Editing a nanobody against a peptidase inhibitor family I36 protein

Our target is a peptidase inhibitor family I36 protein from the Terrabacteria group.

Here is its sequence: MNGILKKAVVGASMLAGIGIGLAAPAGASFSECDASRVCMWGNNDYNWLIGERASGGGLVNLTGDGNNQMDSWGNRTTRNAAGYGSTGGGGDCQTFQAGERDDNVASWNSDEVTSWKTNGGC

And here is the starting nanobody, numbered sequentially along the chain: QVQLVESGGGLVQPGGSLRLSCAASGFTSDIYAMGWYRQAPGKQRELVARFRTDRKNFYADSVKGRFTISGDNAKNTVYLQMNSLKPEDTAVYYCNAQGYDEEESGRFDSYWGQGTQVTVSS

In silico complex, binder last:
Amino acid sequence: MNGILKKAVVGASMLAGIGIGLAAPAGASFSECDASRVCMWGNNDYNWLIGERASGGGLVNLTGDGNNQMDSWGNRTTRNAAGYGSTGGGGDCQTFQAGERDDNVASWNSDEVTSWKTNGGC
Amino acid sequence: QVQLVESGGGLVQPGGSLRLSCAASGFTSDIYAMGWYRQAPGKQRELVARFRTDRKNFYADSVKGRFTISGDNAKNTVYLQMNSLKPEDTAVYYCNAQGYDEEESGRFDSYWGQGTQVTVSS
């Protein structure tokens, strides 16, 4: 049951203007966070999406290359979320406030998220 | 376990074309998104194009109309067709993928490939 891309290959017809695409000026990477999602990025200014979850999720650990890399986040949901500095909700906690975003977290929160949840703040 | 292997980079003259490939393996669930980033010397890695299973493809403004991202489900591979190449497209191109784990409530982790060099020079 390995991951498989589900979109069909689109030939020359994509080039015929169907792919107007989502043109976004500054902050194009923030638009990668869908409505009603909480998102984290590994660099400032929403560069390098490392996590995207719906509201209401419990605590999970990051396990990929994005672990301990978060520098920006966005919360497009109506509930707070939280990131933690250690696995299992350990370490320092930072709240991702509902409806807010941060394009460059403070240095003491930079590269610190190892686990996170979307069902409440700290 | 998770591996992303890029290929297809090289040296090409301005106006030329290249096709990059990224083969994915080792995912235990569906791949949620795959994309191409690039990094020129002394610059931050930037998103070029992203293929998402439930959304339209994304393209950076600098590549719209010239680059096309596509997937081949049978090969677990995504491609970046790069046409009308310019010297400013010179960079190491990195494949990025995010796995989707339905049992973990939509948890997303990010993974990088090793990169493939693209050089556009007369």

All the structures and binding outcomes here are computed predictions, and none comes from an experiment.

We begin with p.Gln98Leu/p.Tyr100Glu/p.Asp109Glu, all in the nanobody's CDR3, and this variant outperforms the starting design in silico. Leu98 gives up glutamine's hydrogen bond to the backbone of target Leu49 but still rests against that residue, a natural hydrophobic pairing. Position 100 has no lasting contact either way. Glu109 leans on target Thr63 where aspartate made hydrogen bonds, and binder Phe108 gains a backbone bond to that threonine. We cannot yet divide the credit, and all three edits go forward in the current lead.

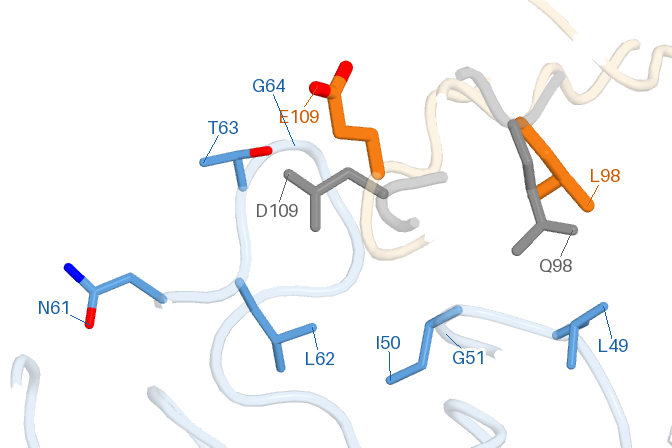
Here are p.Asp109Glu and p.Gln98Leu near target Leu49, Ile50 and Thr63, with old side chains gray, new ones orange and target residues blue. Each close-up shows one of several predicted models, with close polar atoms joined by dashes; the text counts only contacts that most of the models share.

With p.Arg50Ile/p.Lys56Tyr, in CDR2, the modelled interaction gets far weaker. In the current lead, Arg50 forms a salt bridge with target Glu32, and Lys56 touches target Met14. The variant cannot be placed reliably on the target. Losing the charge pair is a plausible cause, though either edit could contribute.

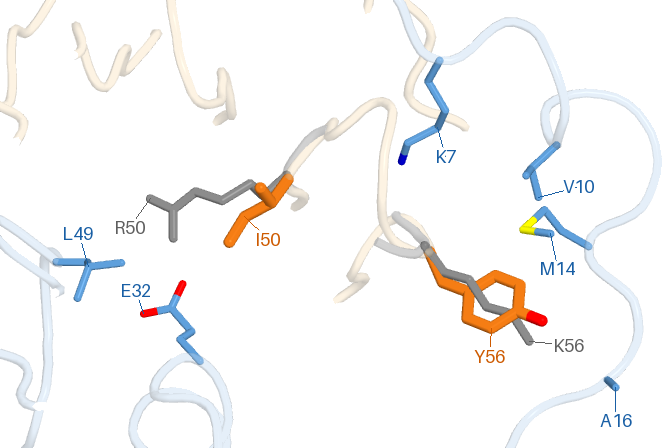
The edits p.Arg50Ile/p.Lys56Tyr are laid onto the earlier pose, near target Glu32 and Met14.

Next, p.Glu109Asp restores the original CDR3 residue, and it underperforms the current lead in silico. Aspartate hydrogen-bonds to target Thr63 and Gly64, where glutamate simply rests against Thr63. But the backbone bond between binder Phe108 and target Thr63 disappears. Perhaps that main-chain pairing is worth more than aspartate's extra bonds. Glu109 stays.

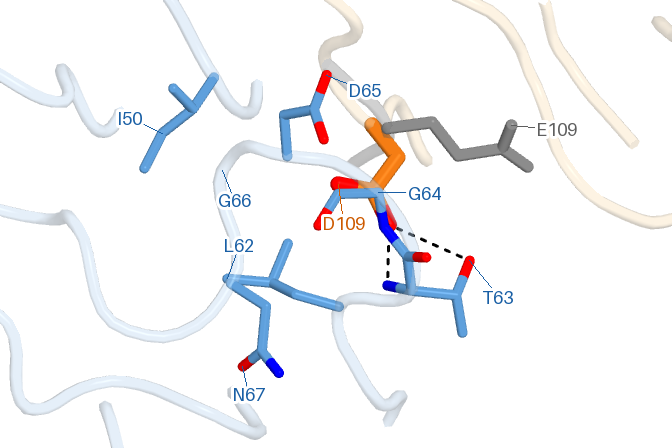
We see p.Glu109Asp beside target Leu62, Thr63 and Gly64.

In CDR1, p.Ile31Pro weakens the modelled interaction. Both side chains touch target Ile4, so the local contact explains little. Farther away, binder Arg107 loses its backbone pairing with target Glu52. Proline restricts the backbone, and may alter how the loops settle.

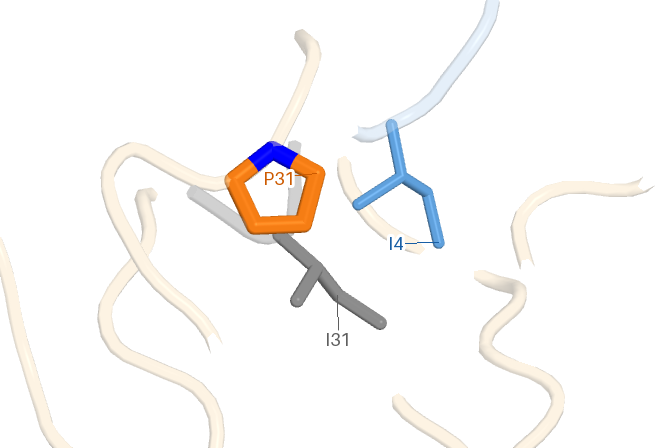
This is p.Ile31Pro next to target Ile4.

One position along, p.Tyr32Asn underperforms in silico. The tyrosine only grazes target Glu52, and the smaller asparagine finds no stable partner. The nanobody shifts, and its Arg52 loses a salt bridge to target Glu52 while gaining one to Asp34. The ring may help position the binder more than its light contact suggests.

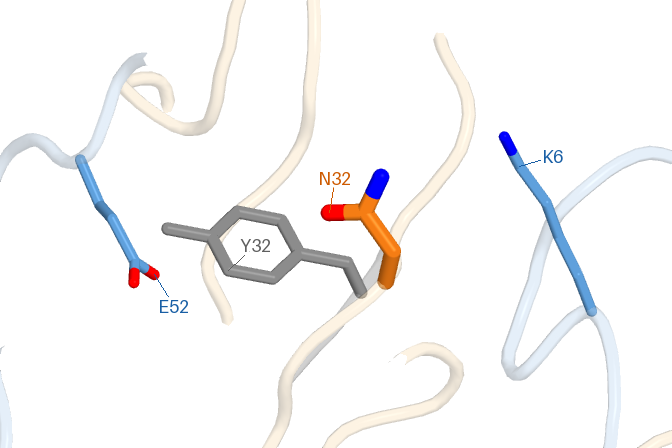
The edit p.Tyr32Asn appears with target Lys6 and Glu52.

Now take p.Ile31Phe/p.Ser105Lys, in CDR1 and CDR3. The modelled interaction gets weaker. Phe31 lacks isoleucine's contact with target Ile4, and position 105 makes no lasting contact before or after. Binder Arg107 also loses a salt bridge to target Glu52. This pair alone cannot tell us which edit is responsible.

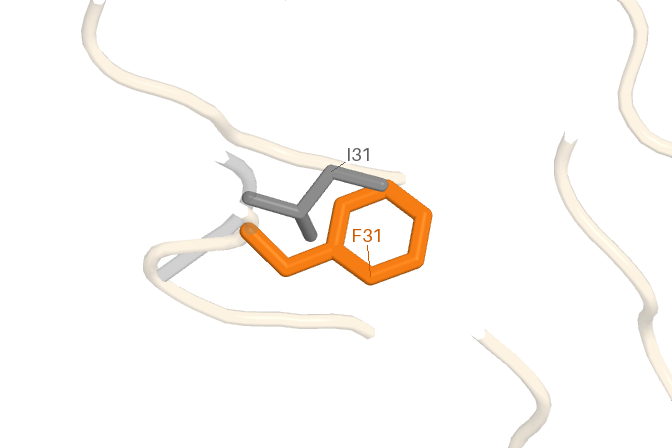
For p.Ile31Phe, the old binder is laid onto the new pose, with no target residue close enough to draw.

On its own, p.Ile31Phe also underperforms in silico. This time the ring does reach target Ile4, but binder Arg55 and Asn73 lose hydrogen bonds to target Lys7 and Lys6, respectively. Since proline and phenylalanine can both touch Ile4, the preference for isoleucine may reflect how it shapes its surroundings.

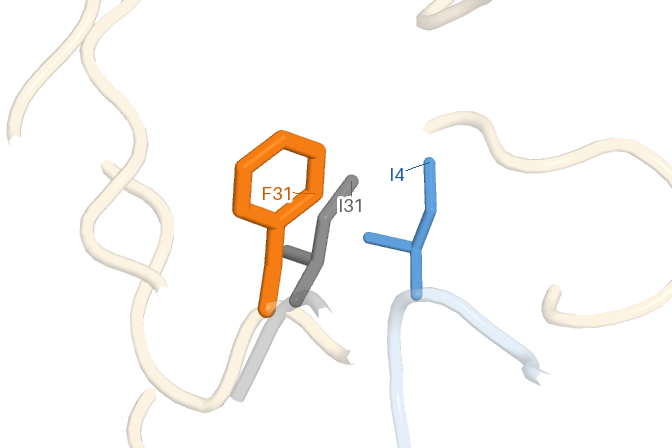
Here p.Ile31Phe is drawn beside target Ile4.

Back in CDR3, p.Glu104Asp/p.Ser110Asn makes the modelled interaction stronger. Neither acid at 104 holds on to the target. Asn110 keeps serine's contacts with target Trp48, Ile50 and Asp65, and adds hydrogen bonds to the backbones of Leu49 and Thr63. An amide can both donate and accept hydrogen bonds, which may suit this exposed backbone, although the edit is never tested alone. The pose also shifts: framework Tyr37 bonds to the backbone of target Leu49, while CDR2 gives up its hydrogen bonds to target Lys7. Both edits join the current lead.

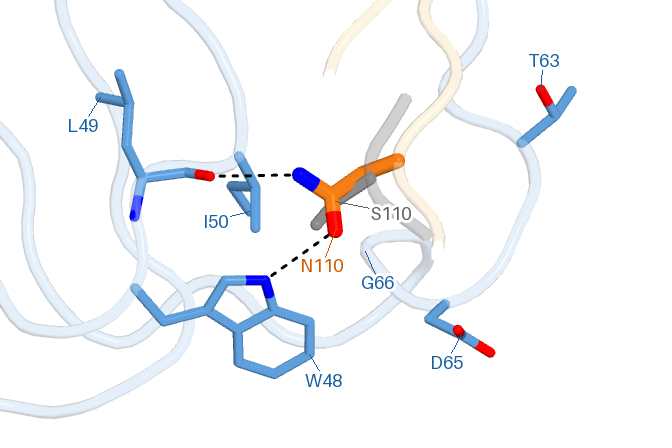
With the old binder laid onto the new pose, p.Ser110Asn sits among target Trp48, Leu49, Ile50, Thr63 and Asp65.

The variant p.Phe58Trp/p.Tyr111Lys, spanning CDR2 and CDR3, underperforms this lead in silico. Phe58 lies against target Glu32, whereas the bulkier tryptophan only brushes Ser29, Ser31 and Glu32. Tyr111 covers target Gly64, while lysine meets Asp65 instead. Either original ring may fit its patch better than the replacement does.

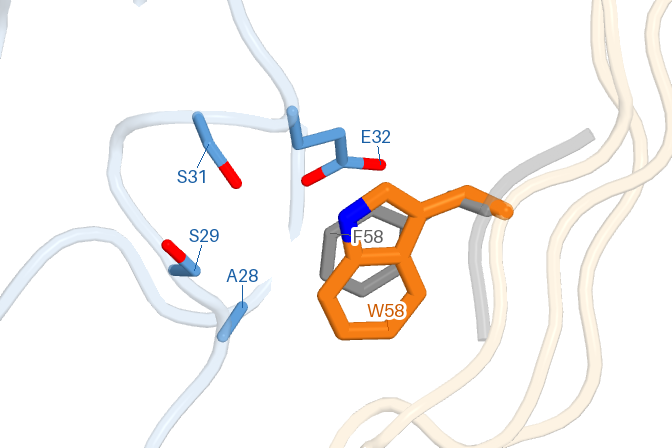
We see p.Phe58Trp near target Ser29, Ser31 and Glu32.

With p.Arg55Trp/p.Leu98His/p.Phe108Trp, in the same two loops, the modelled interaction becomes much weaker. No dependable pose emerges, so consider what is replaced. Arg55 forms salt bridges with target Asp34 and Glu52, Leu98 sits on target Leu49 and Ile50, and Phe108 nestles among target residues including Val60, Leu62 and Trp116. Lost charge, added polarity and extra bulk could each do harm.

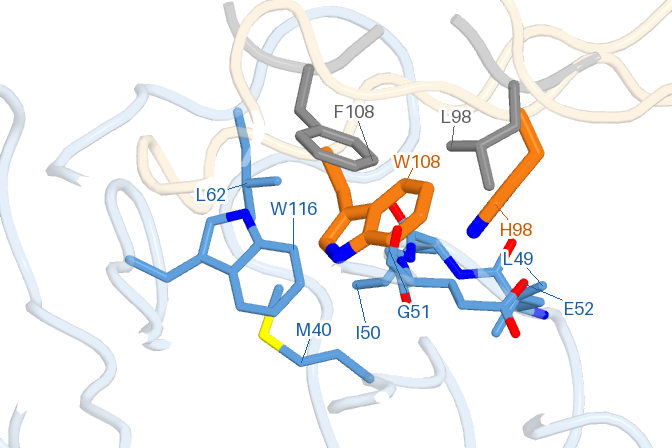
The edits p.Leu98His and p.Phe108Trp are laid onto the earlier pose, near target Leu49, Ile50, Leu62 and Trp116.

Next comes p.Tyr32Phe/p.Leu98Pro, in CDR1 and CDR3, which underperforms by a wide margin in silico. Tyr32's hydrogen bond to the backbone of target Glu52 goes, as does Leu98's contact with target Leu49 and Ile50. Neither replacement engages the target, and the pose moves. Phenylalanine lacks the hydroxyl, and proline may distort the base of CDR3, so both are suspects.

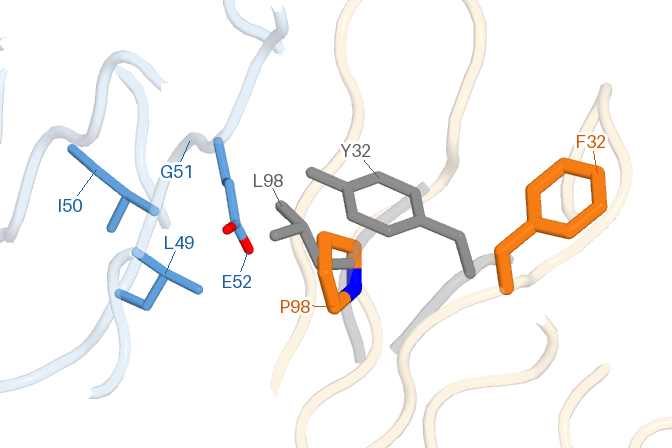
Here is p.Tyr32Phe/p.Leu98Pro with target Leu49, Ile50, Gly51 and Glu52.

In those loops again, p.Tyr32Thr/p.Glu102Arg/p.Gly106Trp gives a weaker modelled interaction. Thr32 loses tyrosine's bond to target Glu52. Reversing the charge at 102 removes a salt bridge with target Arg53, while Trp106 keeps glycine's backbone pairing with target Asn61. The pose shifts, and the lost polar contacts offer a reasonable, though unproven, explanation.

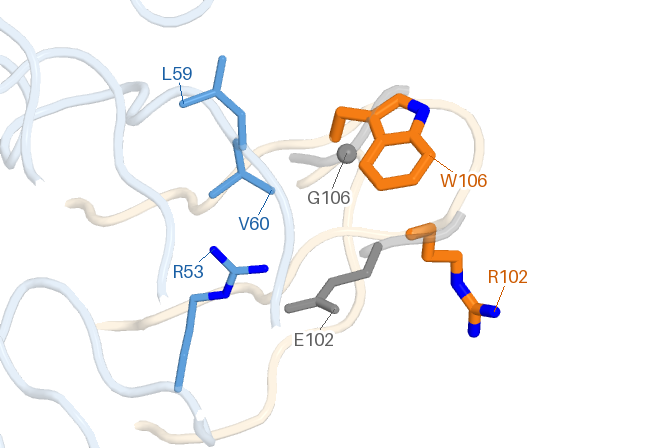
The edits p.Glu102Arg and p.Gly106Trp appear near target Arg53, Leu59 and Val60.

The variant p.Arg52Leu/p.Arg55Leu/p.Arg107Phe replaces three arginines across CDR2 and CDR3, and it underperforms heavily in silico. In the current lead, Arg52 and Arg55 both pair with target Asp34 and Glu52, and Arg107 rests on target Thr63. The variant has no trustworthy pose. Hydrophobic side chains cannot make those salt bridges, which probably contributes.

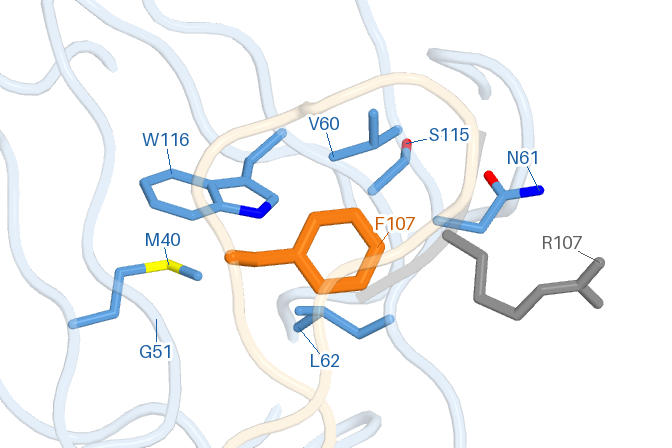
Laid onto the earlier pose, p.Arg107Phe is shown with target Val60, Asn61, Leu62 and Trp116.

What about p.Arg52Tyr/p.Arg107Ser/p.Tyr111Arg, also in CDR2 and CDR3? The modelled interaction weakens. Tyr52 keeps none of arginine's links to target Glu32, Asp34 and Glu52. Ser107 only skims the region around target Thr63, while Arg111 preserves the contact with target Gly64. The missing charge at binder position 52 is a likely factor, but it is not isolated.

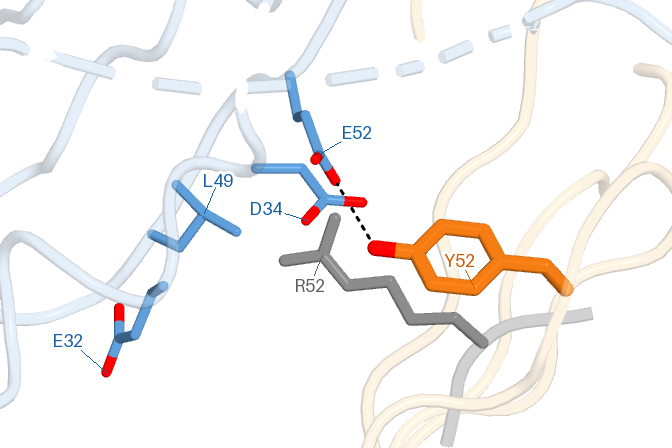
This is p.Arg52Tyr with target Glu32, Asp34 and Glu52.

Within CDR2, p.Arg50Ser/p.Arg55Tyr leaves the modelled interaction far weaker. Arg50 normally pairs with target Glu32 and touches Leu49, and Arg55 pairs with target Asp34 and Glu52. With both made neutral, the prediction settles on no reliable arrangement. Taken together, these variants suggest that this acidic patch needs positive partners.

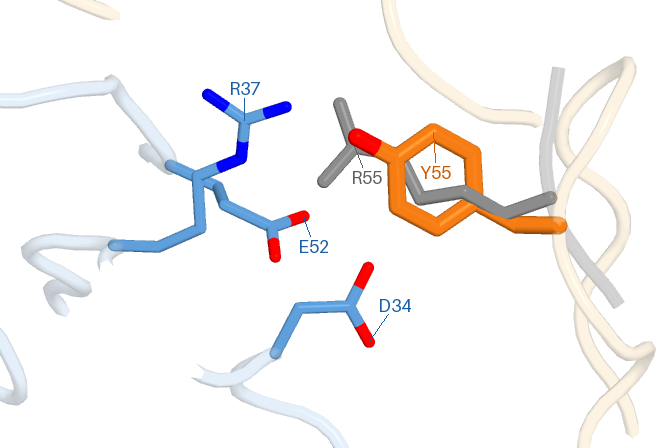
We see p.Arg55Tyr laid onto the earlier pose, beside target Asp34, Arg37 and Glu52.

The single CDR2 edit p.Arg52Lys outperforms the current lead in silico. Lysine keeps arginine's salt bridges to target Asp34 and Glu52 and its hydrogen bond to the backbone of Glu32. What changes is binder Tyr32, which now lies against target Glu52 and hydrogen-bonds to its side chain. A slimmer positive group may leave room for the tyrosine to settle. Lys52 is carried forward.

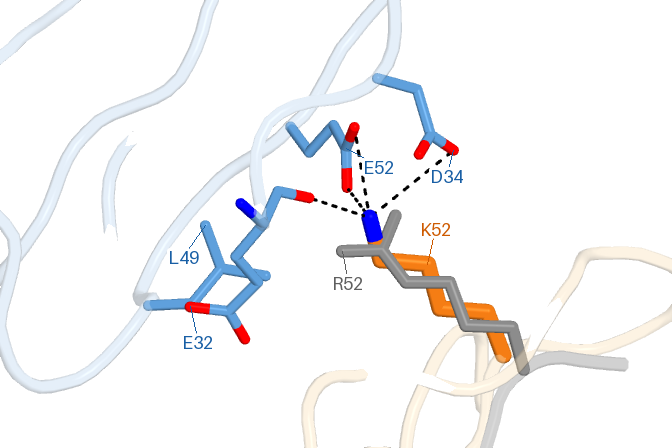
Here p.Arg52Lys sits among target Glu32, Asp34, Leu49 and Glu52.

With p.Lys52Arg/p.Asn96Leu, a CDR2 reversal plus a CDR3 edit, the modelled interaction gets much weaker. Arginine makes the same contacts as lysine, but binder Tyr32 returns to bonding with the backbone of target Glu52. Either residue at 96 only grazes target Trp48 and Leu49. The drop is larger than the reversal alone would suggest, so Leu96 probably adds a cost that the contacts do not explain.

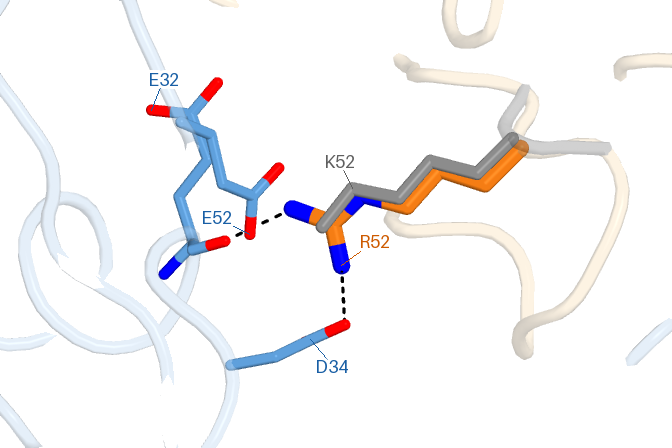
The edit p.Lys52Arg is shown near target Glu32, Asp34 and Glu52, with the old binder laid onto the new pose.

In CDR1, p.Ser29Phe underperforms in silico. Neither residue has a lasting contact with the target, yet the pose moves. Binder Gly106 and Phe108 lose their backbone bonds to target Asn61, and Phe108 comes off target Leu62. Added bulk here seems to disturb CDR3 indirectly.

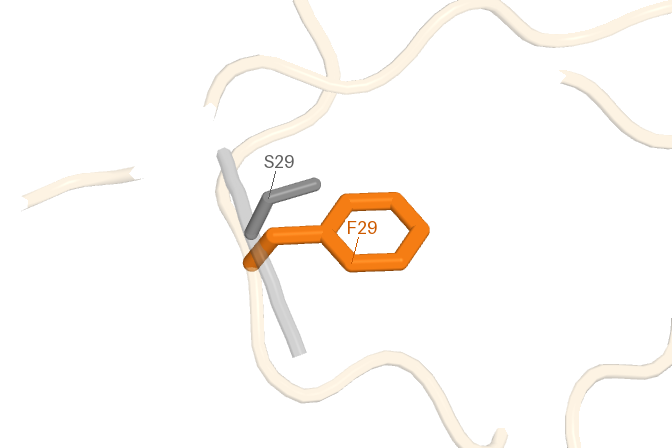
For p.Ser29Phe, the old binder is laid onto the new pose, and no target residue is near enough to show.

The best design overall therefore carries p.Arg52Lys/p.Gln98Leu/p.Tyr100Glu/p.Glu104Asp/p.Asp109Glu/p.Ser110Asn. It far outperforms the starting nanobody in silico, and its interface is predicted with confidence.

Here is its sequence: QVQLVESGGGLVQPGGSLRLSCAASGFTSDIYAMGWYRQAPGKQRELVARFKTDRKNFYADSVKGRFTISGDNAKNTVYLQMNSLKPEDTAVYYCNALGEDEEDSGRFENYWGQGTQVTVSS

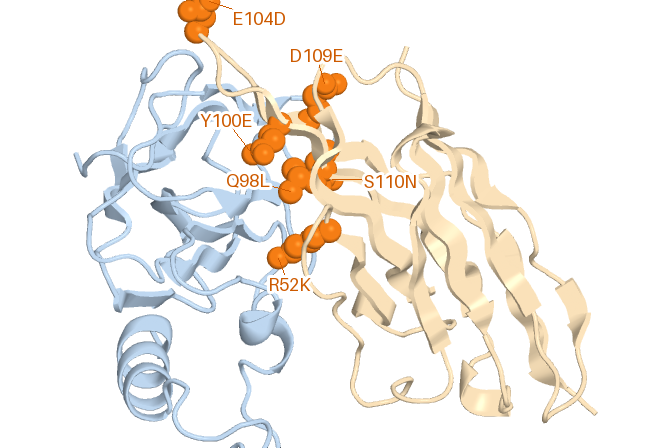
The whole final complex has the target in pale blue, the binder in pale orange and the side chains that differ from the start as orange spheres.

So what does this target want from a binder? The predictions favor positive charge in CDR2, with Arg50, Lys52 and Arg55 facing the target's Glu32, Asp34 and Glu52, and with lysine preferred to arginine at binder position 52. Around those charges they favor aromatic support, from binder Tyr32 offering its hydroxyl to target Glu52 and binder Phe58 resting on target Glu32.

In CDR3, they favor hydrophobic contact combined with backbone pairing. Leu98 covers target Leu49 and Ile50, and Phe108 fits against target Val60, Leu62 and Trp116. Binder Gly106, Phe108 and Asn110 pair with the target backbone at Asn61, Thr63 and Asp65, and the polar Asn110 also bonds to target Trp48. Glutamate is preferred to aspartate at binder position 109, and Glu102 supplies a negative partner for target Arg53. The framework takes part too, with Tyr37 and Trp112 against target Trp48.

The predictions disfavor variants that strip positive charge from CDR2, put histidine or proline at binder position 98, or put leucine at 96, though those lessons come from combined edits. Single edits warn against phenylalanine at 29, proline or phenylalanine at 31, and asparagine at 32 in CDR1, where even a residue with little target contact can change how the whole nanobody is predicted to sit.